Biochemist: The target is the quinol monooxygenase YgiN from Cytophagales, and the binder is a 126-residue nanobody.

Target sequence: MALSTEQAFSQPKPQLVRMAQIVVDPAQLEAYNAALKEEIDASIRLEPGVLTLYAMSEKDNPTHITILEIYADSAAYKAHIQTPHFLKYKTGTKDMVTSLKLVETVPLIPGMKIKE

Starting nanobody: QVQLVESGGGLVQAGGSLRLSCAASGRTSRIYTIGWFRQAPGKEREIVGAIRWESGSTYYADSVRGRVTISRDYAQNTVYLQMNSLKPEDTAVYYCAALFAITEEPMEDEGEYDYWGQGTQVTVSS

The predicted pose of the binder on its target:
Amino acid sequence: MALSTEQAFSQPKPQLVRMAQIVVDPAQLEAYNAALKEEIDASIRLEPGVLTLYAMSEKDNPTHITILEIYADSAAYKAHIQTPHFLKYKTGTKDMVTSLKLVETVPLIPGMKIKE
Amino acid sequence: QVQLVESGGGLVQAGGSLRLSCAASGRTSRIYTIGWFRQAPGKEREIVGAIRWESGSTYYADSVRGRVTISRDYAQNTVYLQMNSLKPEDTAVYYCAALFAITEEPMEDEGEYDYWGQGTQVTVSS
Repeated sequence: MALSTEQAFSQPKPQLVRMAQIVVDPAQLEAYNAALKEEIDASIRLEPGVLTLYAMSEKDNPTHITILEIYADSAAYKAHIQTPHFLKYKTGTKDMVTSLKLVETVPLIPGMKIKE
Repeated sequence: QVQLVESGGGLVQAGGSLRLSCAASGRTSRIYTIGWFRQAPGKEREIVGAIRWESGSTYYADSVRGRVTISRDYAQNTVYLQMNSLKPEDTAVYYCAALFAITEEPMEDEGEYDYWGQGTQVTVSS
């Protein structure tokens, strides 16, 4: 290889790629999904630095949700978590979420994009 | 719901020591990490350090490394911040905060933390 994998990820403002693994209280799932949709819609519309918030649930276990999160850089992430729409979501869903795991990731194939 | 209450703040001479306590109650099974933050007058709130609730693994910010120790009494649901060699620049309101999310590294940004205490004032005179 002309460059090591580590050098490929040392660019100024490297993208932040993360998975959120969420378990939701079954009794509050509908309300949670509505709050999540509102937050994601606002984030994508209003924040150029939020590149992807792709939310999905397990087919046979809808309370188990994974969100693929991609931010332009760490600064974009820090700005995102200070927005009114993120704070509304975070505060409003605090008691609906029974488990949350944040997994830091490294893209295996640089430059991959969700095809339009 | 998790409740956090700080105590142990006060006035101390430069070079002195102080131990802060953070008592957790309520749904403490929702605590993955306890973080200590501080906010000096006119400054942004900054992390001091953190401790993982179950393992006791600790993290310390560079600005305080070597001068503070975080420990826990798991049976009493209490976390301690021992501060030594105190300086006037350590004057701040100190907060403990609980992180619900399971993470590989401690979260340094206050916006990641889910539950907050009301804070305790530490004043270091010269």

Where is the site?

Structural biologist: It spans a helical surface, including target Tyr77, Ile81, Lys90 and Lys94, and strands carrying target Arg18 and Thr98 through Glu104. The nanobody meets it mainly through CDR3. Numbering runs sequentially along each chain, without an antibody scheme. Every structure and every effect on binding here is a computed prediction, not a measurement.

Biochemist: Is the mutant with binder aspartate 114 to alanine a stronger binder?

Structural biologist: No, it is predicted to bind about as well, so the starting design remains the parent sequence. This CDR3 position loses its salt bridge to target Lys90 and its backbone hydrogen bond to Lys94. Binder Glu112 takes over the salt bridge and binder Tyr115 gains a hydrogen bond to target Asp95, which may compensate.

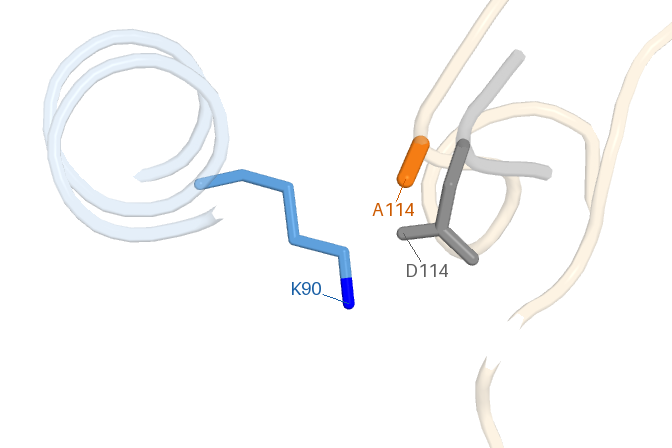
Aspartate 114 to alanine near target Lys90, with the old side chain gray, the new one orange and the target blue. Only one of the repeated predictions is pictured each time, with dashes for its possible hydrogen bonds; only those that persist from model to model count as bonds in the text.

Biochemist: Can you tell me whether isoleucine 102 to glutamate, with aspartate 109 to tyrosine, damages the interface?

Structural biologist: No, the pair is predicted to benefit binding, and this becomes the parent sequence. Both lie in CDR3. Glu102 keeps the backbone hydrogen bonds to target Leu100 and Leu102. Where Asp109 touched only target Lys78, Tyr109 also lies against Tyr77 and Ile81. The ring plausibly covers that helix better, though neither substitution is tested alone.

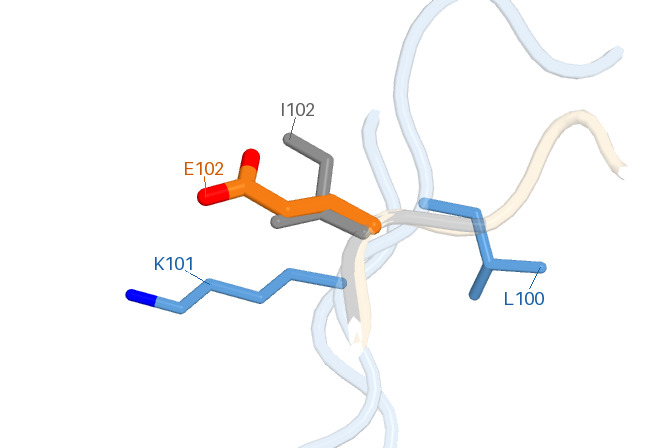
Isoleucine 102 to glutamate beside target Leu100 and Lys101.

Biochemist: Does arginine 52 to leucine, with glutamate 112 to tyrosine, favour binding or disfavour it?

Structural biologist: Disfavours it, in the prediction. Position 52, in CDR2, has no stable target contact either way. In CDR3, Glu112 made hydrogen bonds to target Tyr77 and, through its backbone, Lys90. Tyrosine trades these for packing that extends to target Leu100 and Leu102, and the nanobody shifts. Neither substitution is kept.

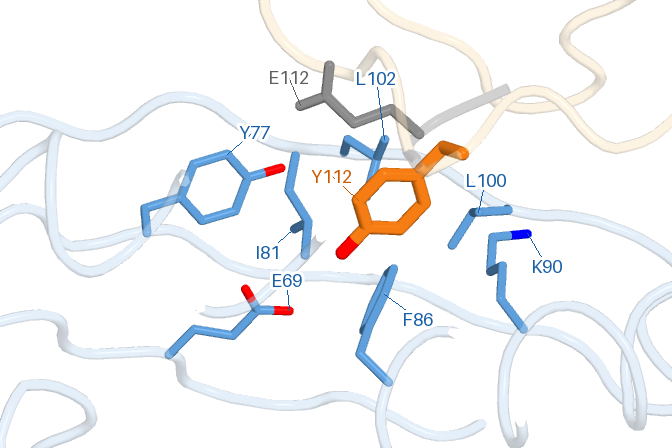
Glutamate 112 to tyrosine among target Tyr77, Lys90, Leu100 and Leu102.

Biochemist: Does glutamate 112 to methionine make a stronger binder?

Structural biologist: No, the modelled binding is weaker, so glutamate stays. Methionine rests against target Phe86, Lys90 and Leu102, but both hydrogen bonds disappear. Nonpolar contact seems a poor exchange for a carboxylate that can accept a bond from the hydroxyl of target Tyr77.

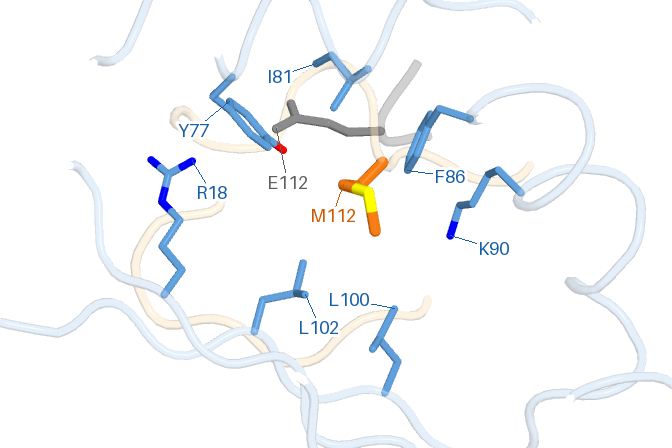
Glutamate 112 to methionine among target Tyr77, Phe86, Lys90 and Leu102.

Biochemist: Would glutamate 112 to tyrosine on its own damage the interface?

Structural biologist: Yes, binding is expected to suffer, and the mutant is set aside. The hydrogen bonds again give way to packing, the nanobody moves, and its CDR1 Arg30 loses a bond to the backbone of target Lys94. So tyrosine is unfavourable here even with binder Arg52 intact.

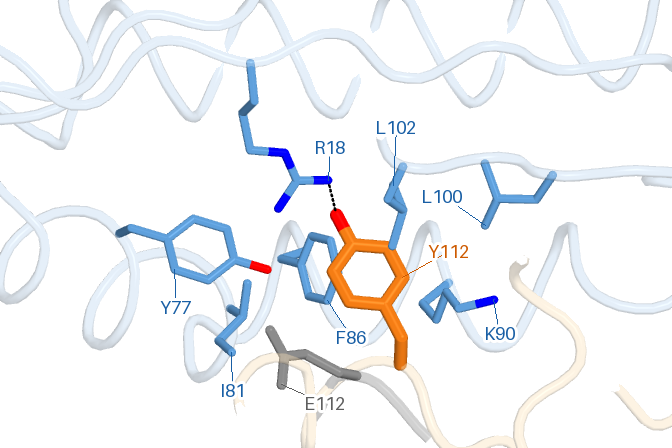
Glutamate 112 to tyrosine alone, with target Tyr77, Phe86, Lys90 and Leu100.

Biochemist: Do tyrosine 109 to phenylalanine, tyrosine 113 to asparagine and tyrosine 115 to arginine together favour binding or disfavour it?

Structural biologist: They strongly disfavour predicted binding and are dropped. Of these CDR3 rings, Tyr109 covered target Tyr77, Lys78 and Ile81, Tyr113 grazed target Lys90, and Tyr115 met target Lys94 and Asp95. The mutant cannot be placed reliably on the target, so I cannot describe new contacts or blame one substitution.

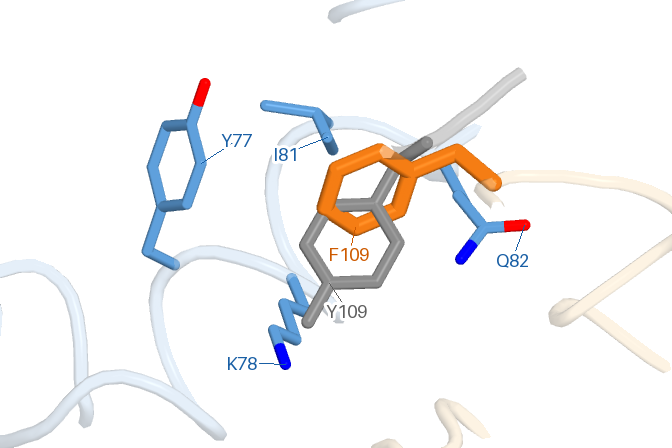
Tyrosine 109 to phenylalanine near target Tyr77, Lys78, Ile81 and Gln82.

Biochemist: Is the mutant with serine 57 to glycine, methionine 107 to glycine and glycine 111 to phenylalanine a stronger binder?

Structural biologist: No, it is computed to be weaker, and the parent sequence stands. Position 57 in CDR2 makes no lasting contact. In CDR3, Gly107 gives up methionine's faint touch on the target strands, while Phe111 adds packing against target Ile81, Gln82 and Leu87. The contacts don't explain the decline, though two new glycines might loosen the loops.

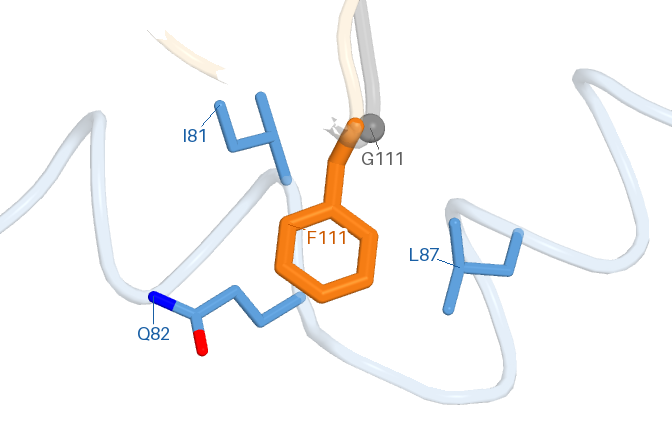
Glycine 111 to phenylalanine beside target Ile81, Gln82 and Leu87.

Biochemist: Can you say whether serine 55 to glycine, glutamate 104 to arginine and glycine 111 to proline damage the interface?

Structural biologist: No, they are predicted to help, and all three enter the parent sequence. Pro111 settles against target Ile81, which glycine only brushed, and may stiffen CDR3. Binder positions 55 and 104 have no steady partner on the target. Elsewhere, binder Glu102 gains a salt bridge to target Lys101, while binder Tyr109 loses touch with target Tyr77. The credit belongs to the set.

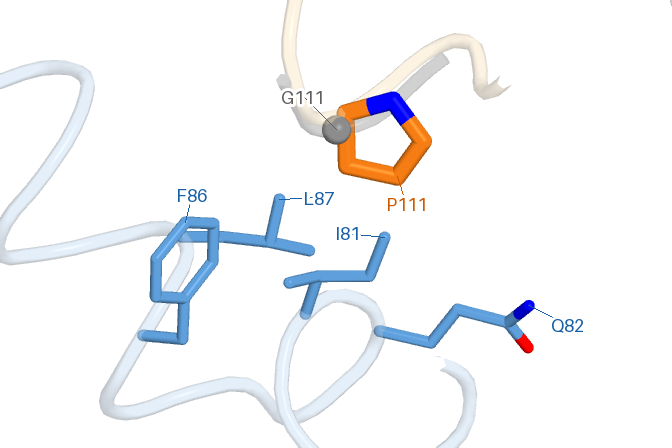
Glycine 111 to proline near target Ile81, Gln82, Phe86 and Leu87.

Biochemist: Does glutamate 102 to glutamine, with tyrosine 115 to glycine, favour binding or disfavour it?

Structural biologist: Neither, it seems from the prediction, so the parent sequence is unchanged. Gln102 loses the salt bridge to target Lys101 but keeps the backbone bonds. Gly115 lets go of target Lys94 and Asp95, while binder Phe100 picks up contact with that lysine. The salt bridge and the Tyr115 ring both look dispensable here.

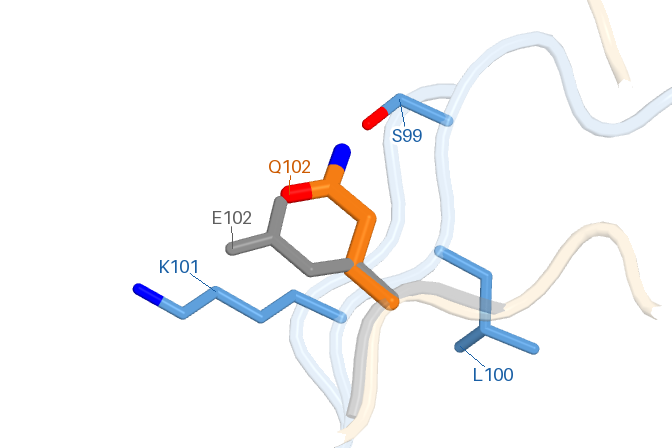
Glutamate 102 to glutamine beside target Ser99, Leu100 and Lys101.

Biochemist: Is binding stronger with glutamate 102 to tyrosine and tyrosine 109 to phenylalanine?

Structural biologist: No, it is predicted to be far weaker, and both are discarded. Tyr102 retains the backbone bonds without the salt bridge, and Phe109 still touches target Lys78 and Ile81. The glutamine mutant tolerates losing that bridge, so the contacts don't account for such a fall. Bulk at 102 or the missing hydroxyl at 109 could matter.

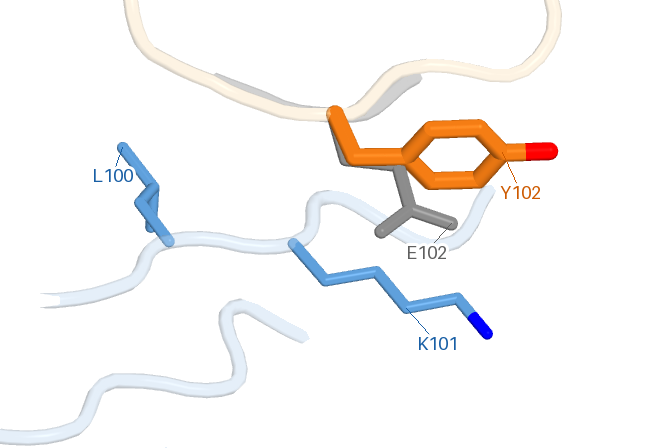
Glutamate 102 to tyrosine beside target Leu100 and Lys101.

Biochemist: Would arginine 52 to leucine by itself damage the interface?

Structural biologist: Yes, modelled binding suffers badly, so arginine stays. Neither residue holds a target contact, yet CDR3 rearranges: binder Tyr109 leaves target Lys78 and Ile81 for Leu102, and binder Glu105 approaches the like charge of target Glu104. I infer that Arg52 helps support the binding loop's shape.

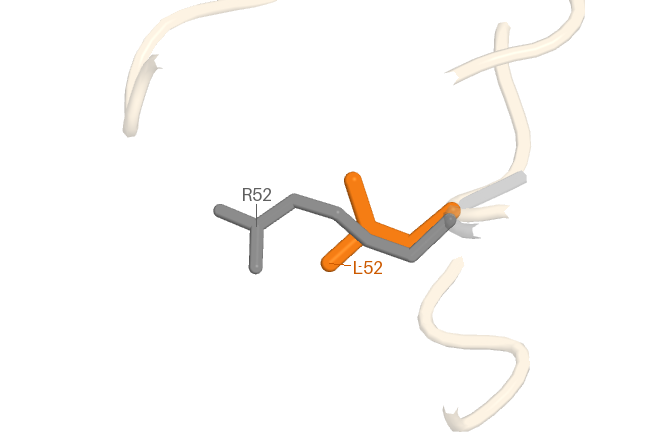
Arginine 52 to leucine, with no target residue near enough to draw.

Biochemist: Does glutamate 110 to proline favour binding or disfavour it?

Structural biologist: Favours it, by the prediction, and it joins the parent sequence. This CDR3 position has no consistent target contact before or after. Its neighbour Tyr109 regains target Tyr77, while binder Tyr115 loses its hydrogen bond to target Asp95. Proline restricts the backbone and may hold the loop in a shape that suits the helix.

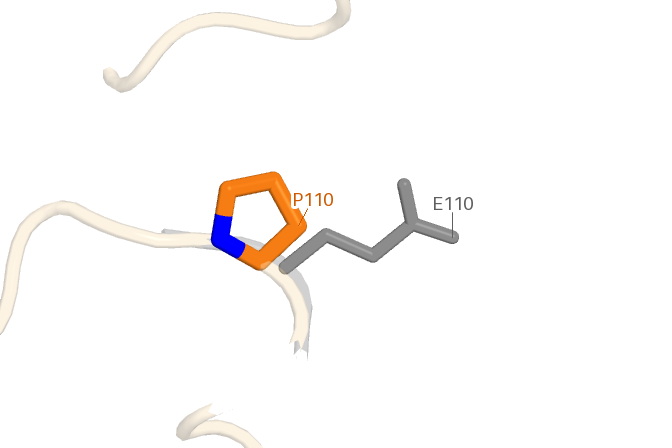
Glutamate 110 to proline, with no target residue within drawing range.

Biochemist: Is the mutant with threonine 103 to proline and glutamate 105 to alanine a stronger binder?

Structural biologist: No, it is expected to be much weaker and is not kept. In CDR3, Thr103 skimmed target Leu102 and Glu105 lay against target Glu104. No dependable arrangement emerges for the mutant. Proline might distort the backbone pairing next door at binder Glu102, but its effect cannot be separated from alanine's.

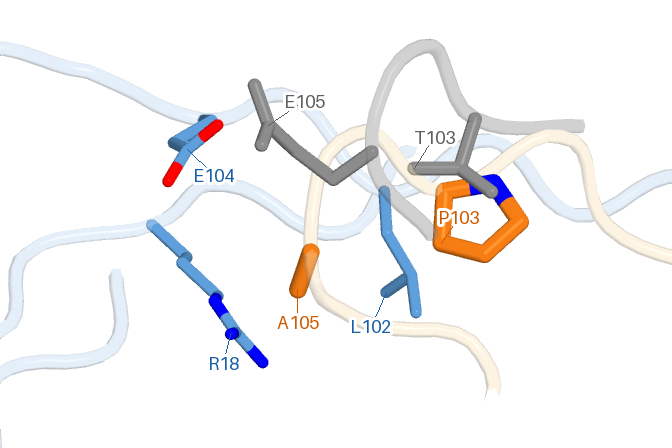
Threonine 103 to proline and glutamate 105 to alanine near target Arg18, Leu102 and Glu104.

Biochemist: Can you tell me whether phenylalanine 100 to leucine, glutamate 105 to glutamine and tyrosine 109 to isoleucine damage the interface?

Structural biologist: Yes, predicted binding suffers, and the parent sequence stays. Phe100 in CDR3 lay along target Val97 through Leu100, whereas leucine scarcely reaches the last of these. Gln105 keeps contact with target Glu104, but Ile109 loses target Tyr77. The smaller side chains probably cover these surfaces less well than rings.

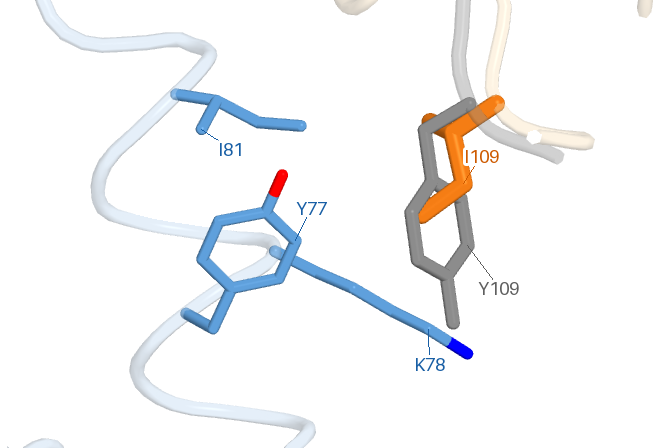
Tyrosine 109 to isoleucine beside target Tyr77, Lys78 and Ile81.

Biochemist: Does phenylalanine 100 to leucine, with glutamate 105 to glycine, favour binding or disfavour it?

Structural biologist: Disfavours it, as modelled, so neither is carried forward. Leucine again gives up most of the strand contact, Gly105 leaves target Glu104, and binder Arg30 loses its bond to target Lys94. The shared leucine is a reasonable suspect, although both mutants also alter position 105.

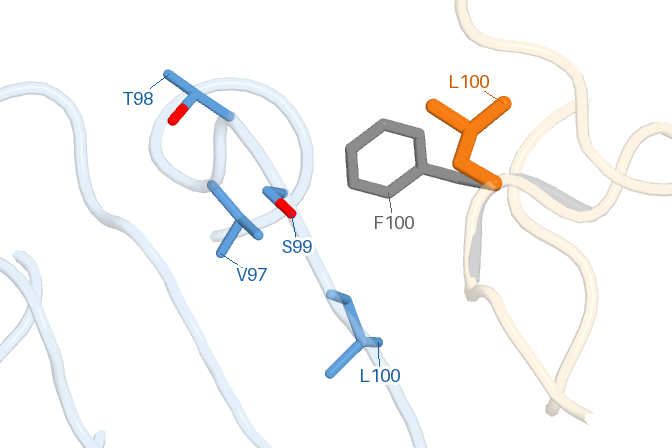
Phenylalanine 100 to leucine beside target Val97, Thr98, Ser99 and Leu100.

Biochemist: Do phenylalanine 100 to alanine, tyrosine 109 to arginine and aspartate 114 to tryptophan make a stronger binder?

Structural biologist: No, a far weaker one in the prediction. Ala100 hardly meets the strand. Arg109 leaves the helix and forms a salt bridge with target Glu104, but sits near the positive target Arg18. Trp114 touches target Lys94 and Val97, giving up aspartate's salt bridge and backbone bond. Disturbing all three patches probably outweighs the new contacts.

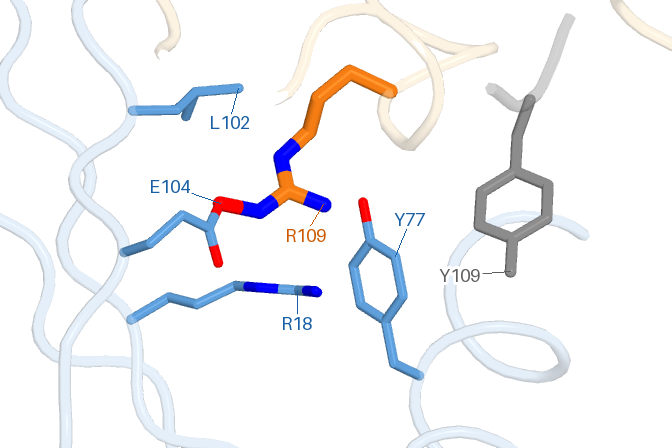
Tyrosine 109 to arginine, with the old binder overlaid on the new pose, near target Arg18, Tyr77, Leu102 and Glu104.

Biochemist: Which design comes out best overall?

Structural biologist: The parent sequence carrying Gly55, Glu102, Arg104, Tyr109, Pro110 and Pro111. Its predicted binding is far better than the starting nanobody's, and its interface is modelled with confidence.

Final sequence: QVQLVESGGGLVQAGGSLRLSCAASGRTSRIYTIGWFRQAPGKEREIVGAIRWEGGSTYYADSVRGRVTISRDYAQNTVYLQMNSLKPEDTAVYYCAALFAETREPMEYPPEYDYWGQGTQVTVSS

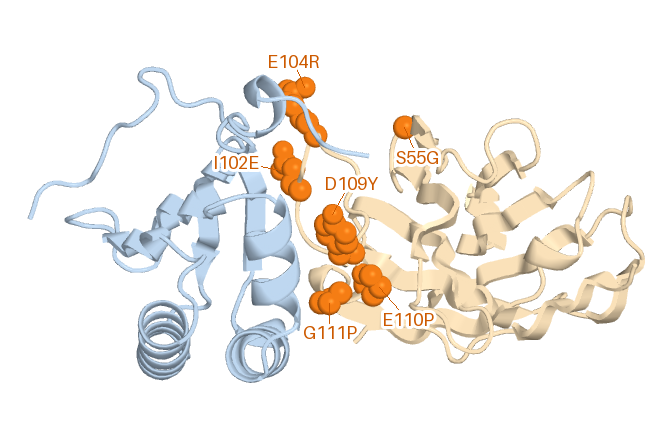
The final complex, with the target pale blue, the binder pale orange and the substituted side chains as orange spheres.

Biochemist: What does this target want from a binder?

Structural biologist: The predictions favour a CDR3 that spans strand and helices. Along the strand, they favour phenylalanine at binder position 100 and backbone pairing at 102, where glutamate or glutamine serves. Against the helices, they favour tyrosine at 109 over target Tyr77, Lys78 and Ile81, and glutamate at 112 to hydrogen-bond with target Tyr77. Prolines at 110 and 111 and arginine at 52 may maintain the loop's shape. Binder Arg30 and Asp114 add polar contacts around target Lys94, although 114 and 115 can tolerate small side chains.

They argue against methionine or tyrosine at 112 and leucine at 52. With less certainty, because these substitutions come in groups, they also argue against shrinking binder Phe100, replacing Tyr109, or placing tyrosine at 102 or proline at 103.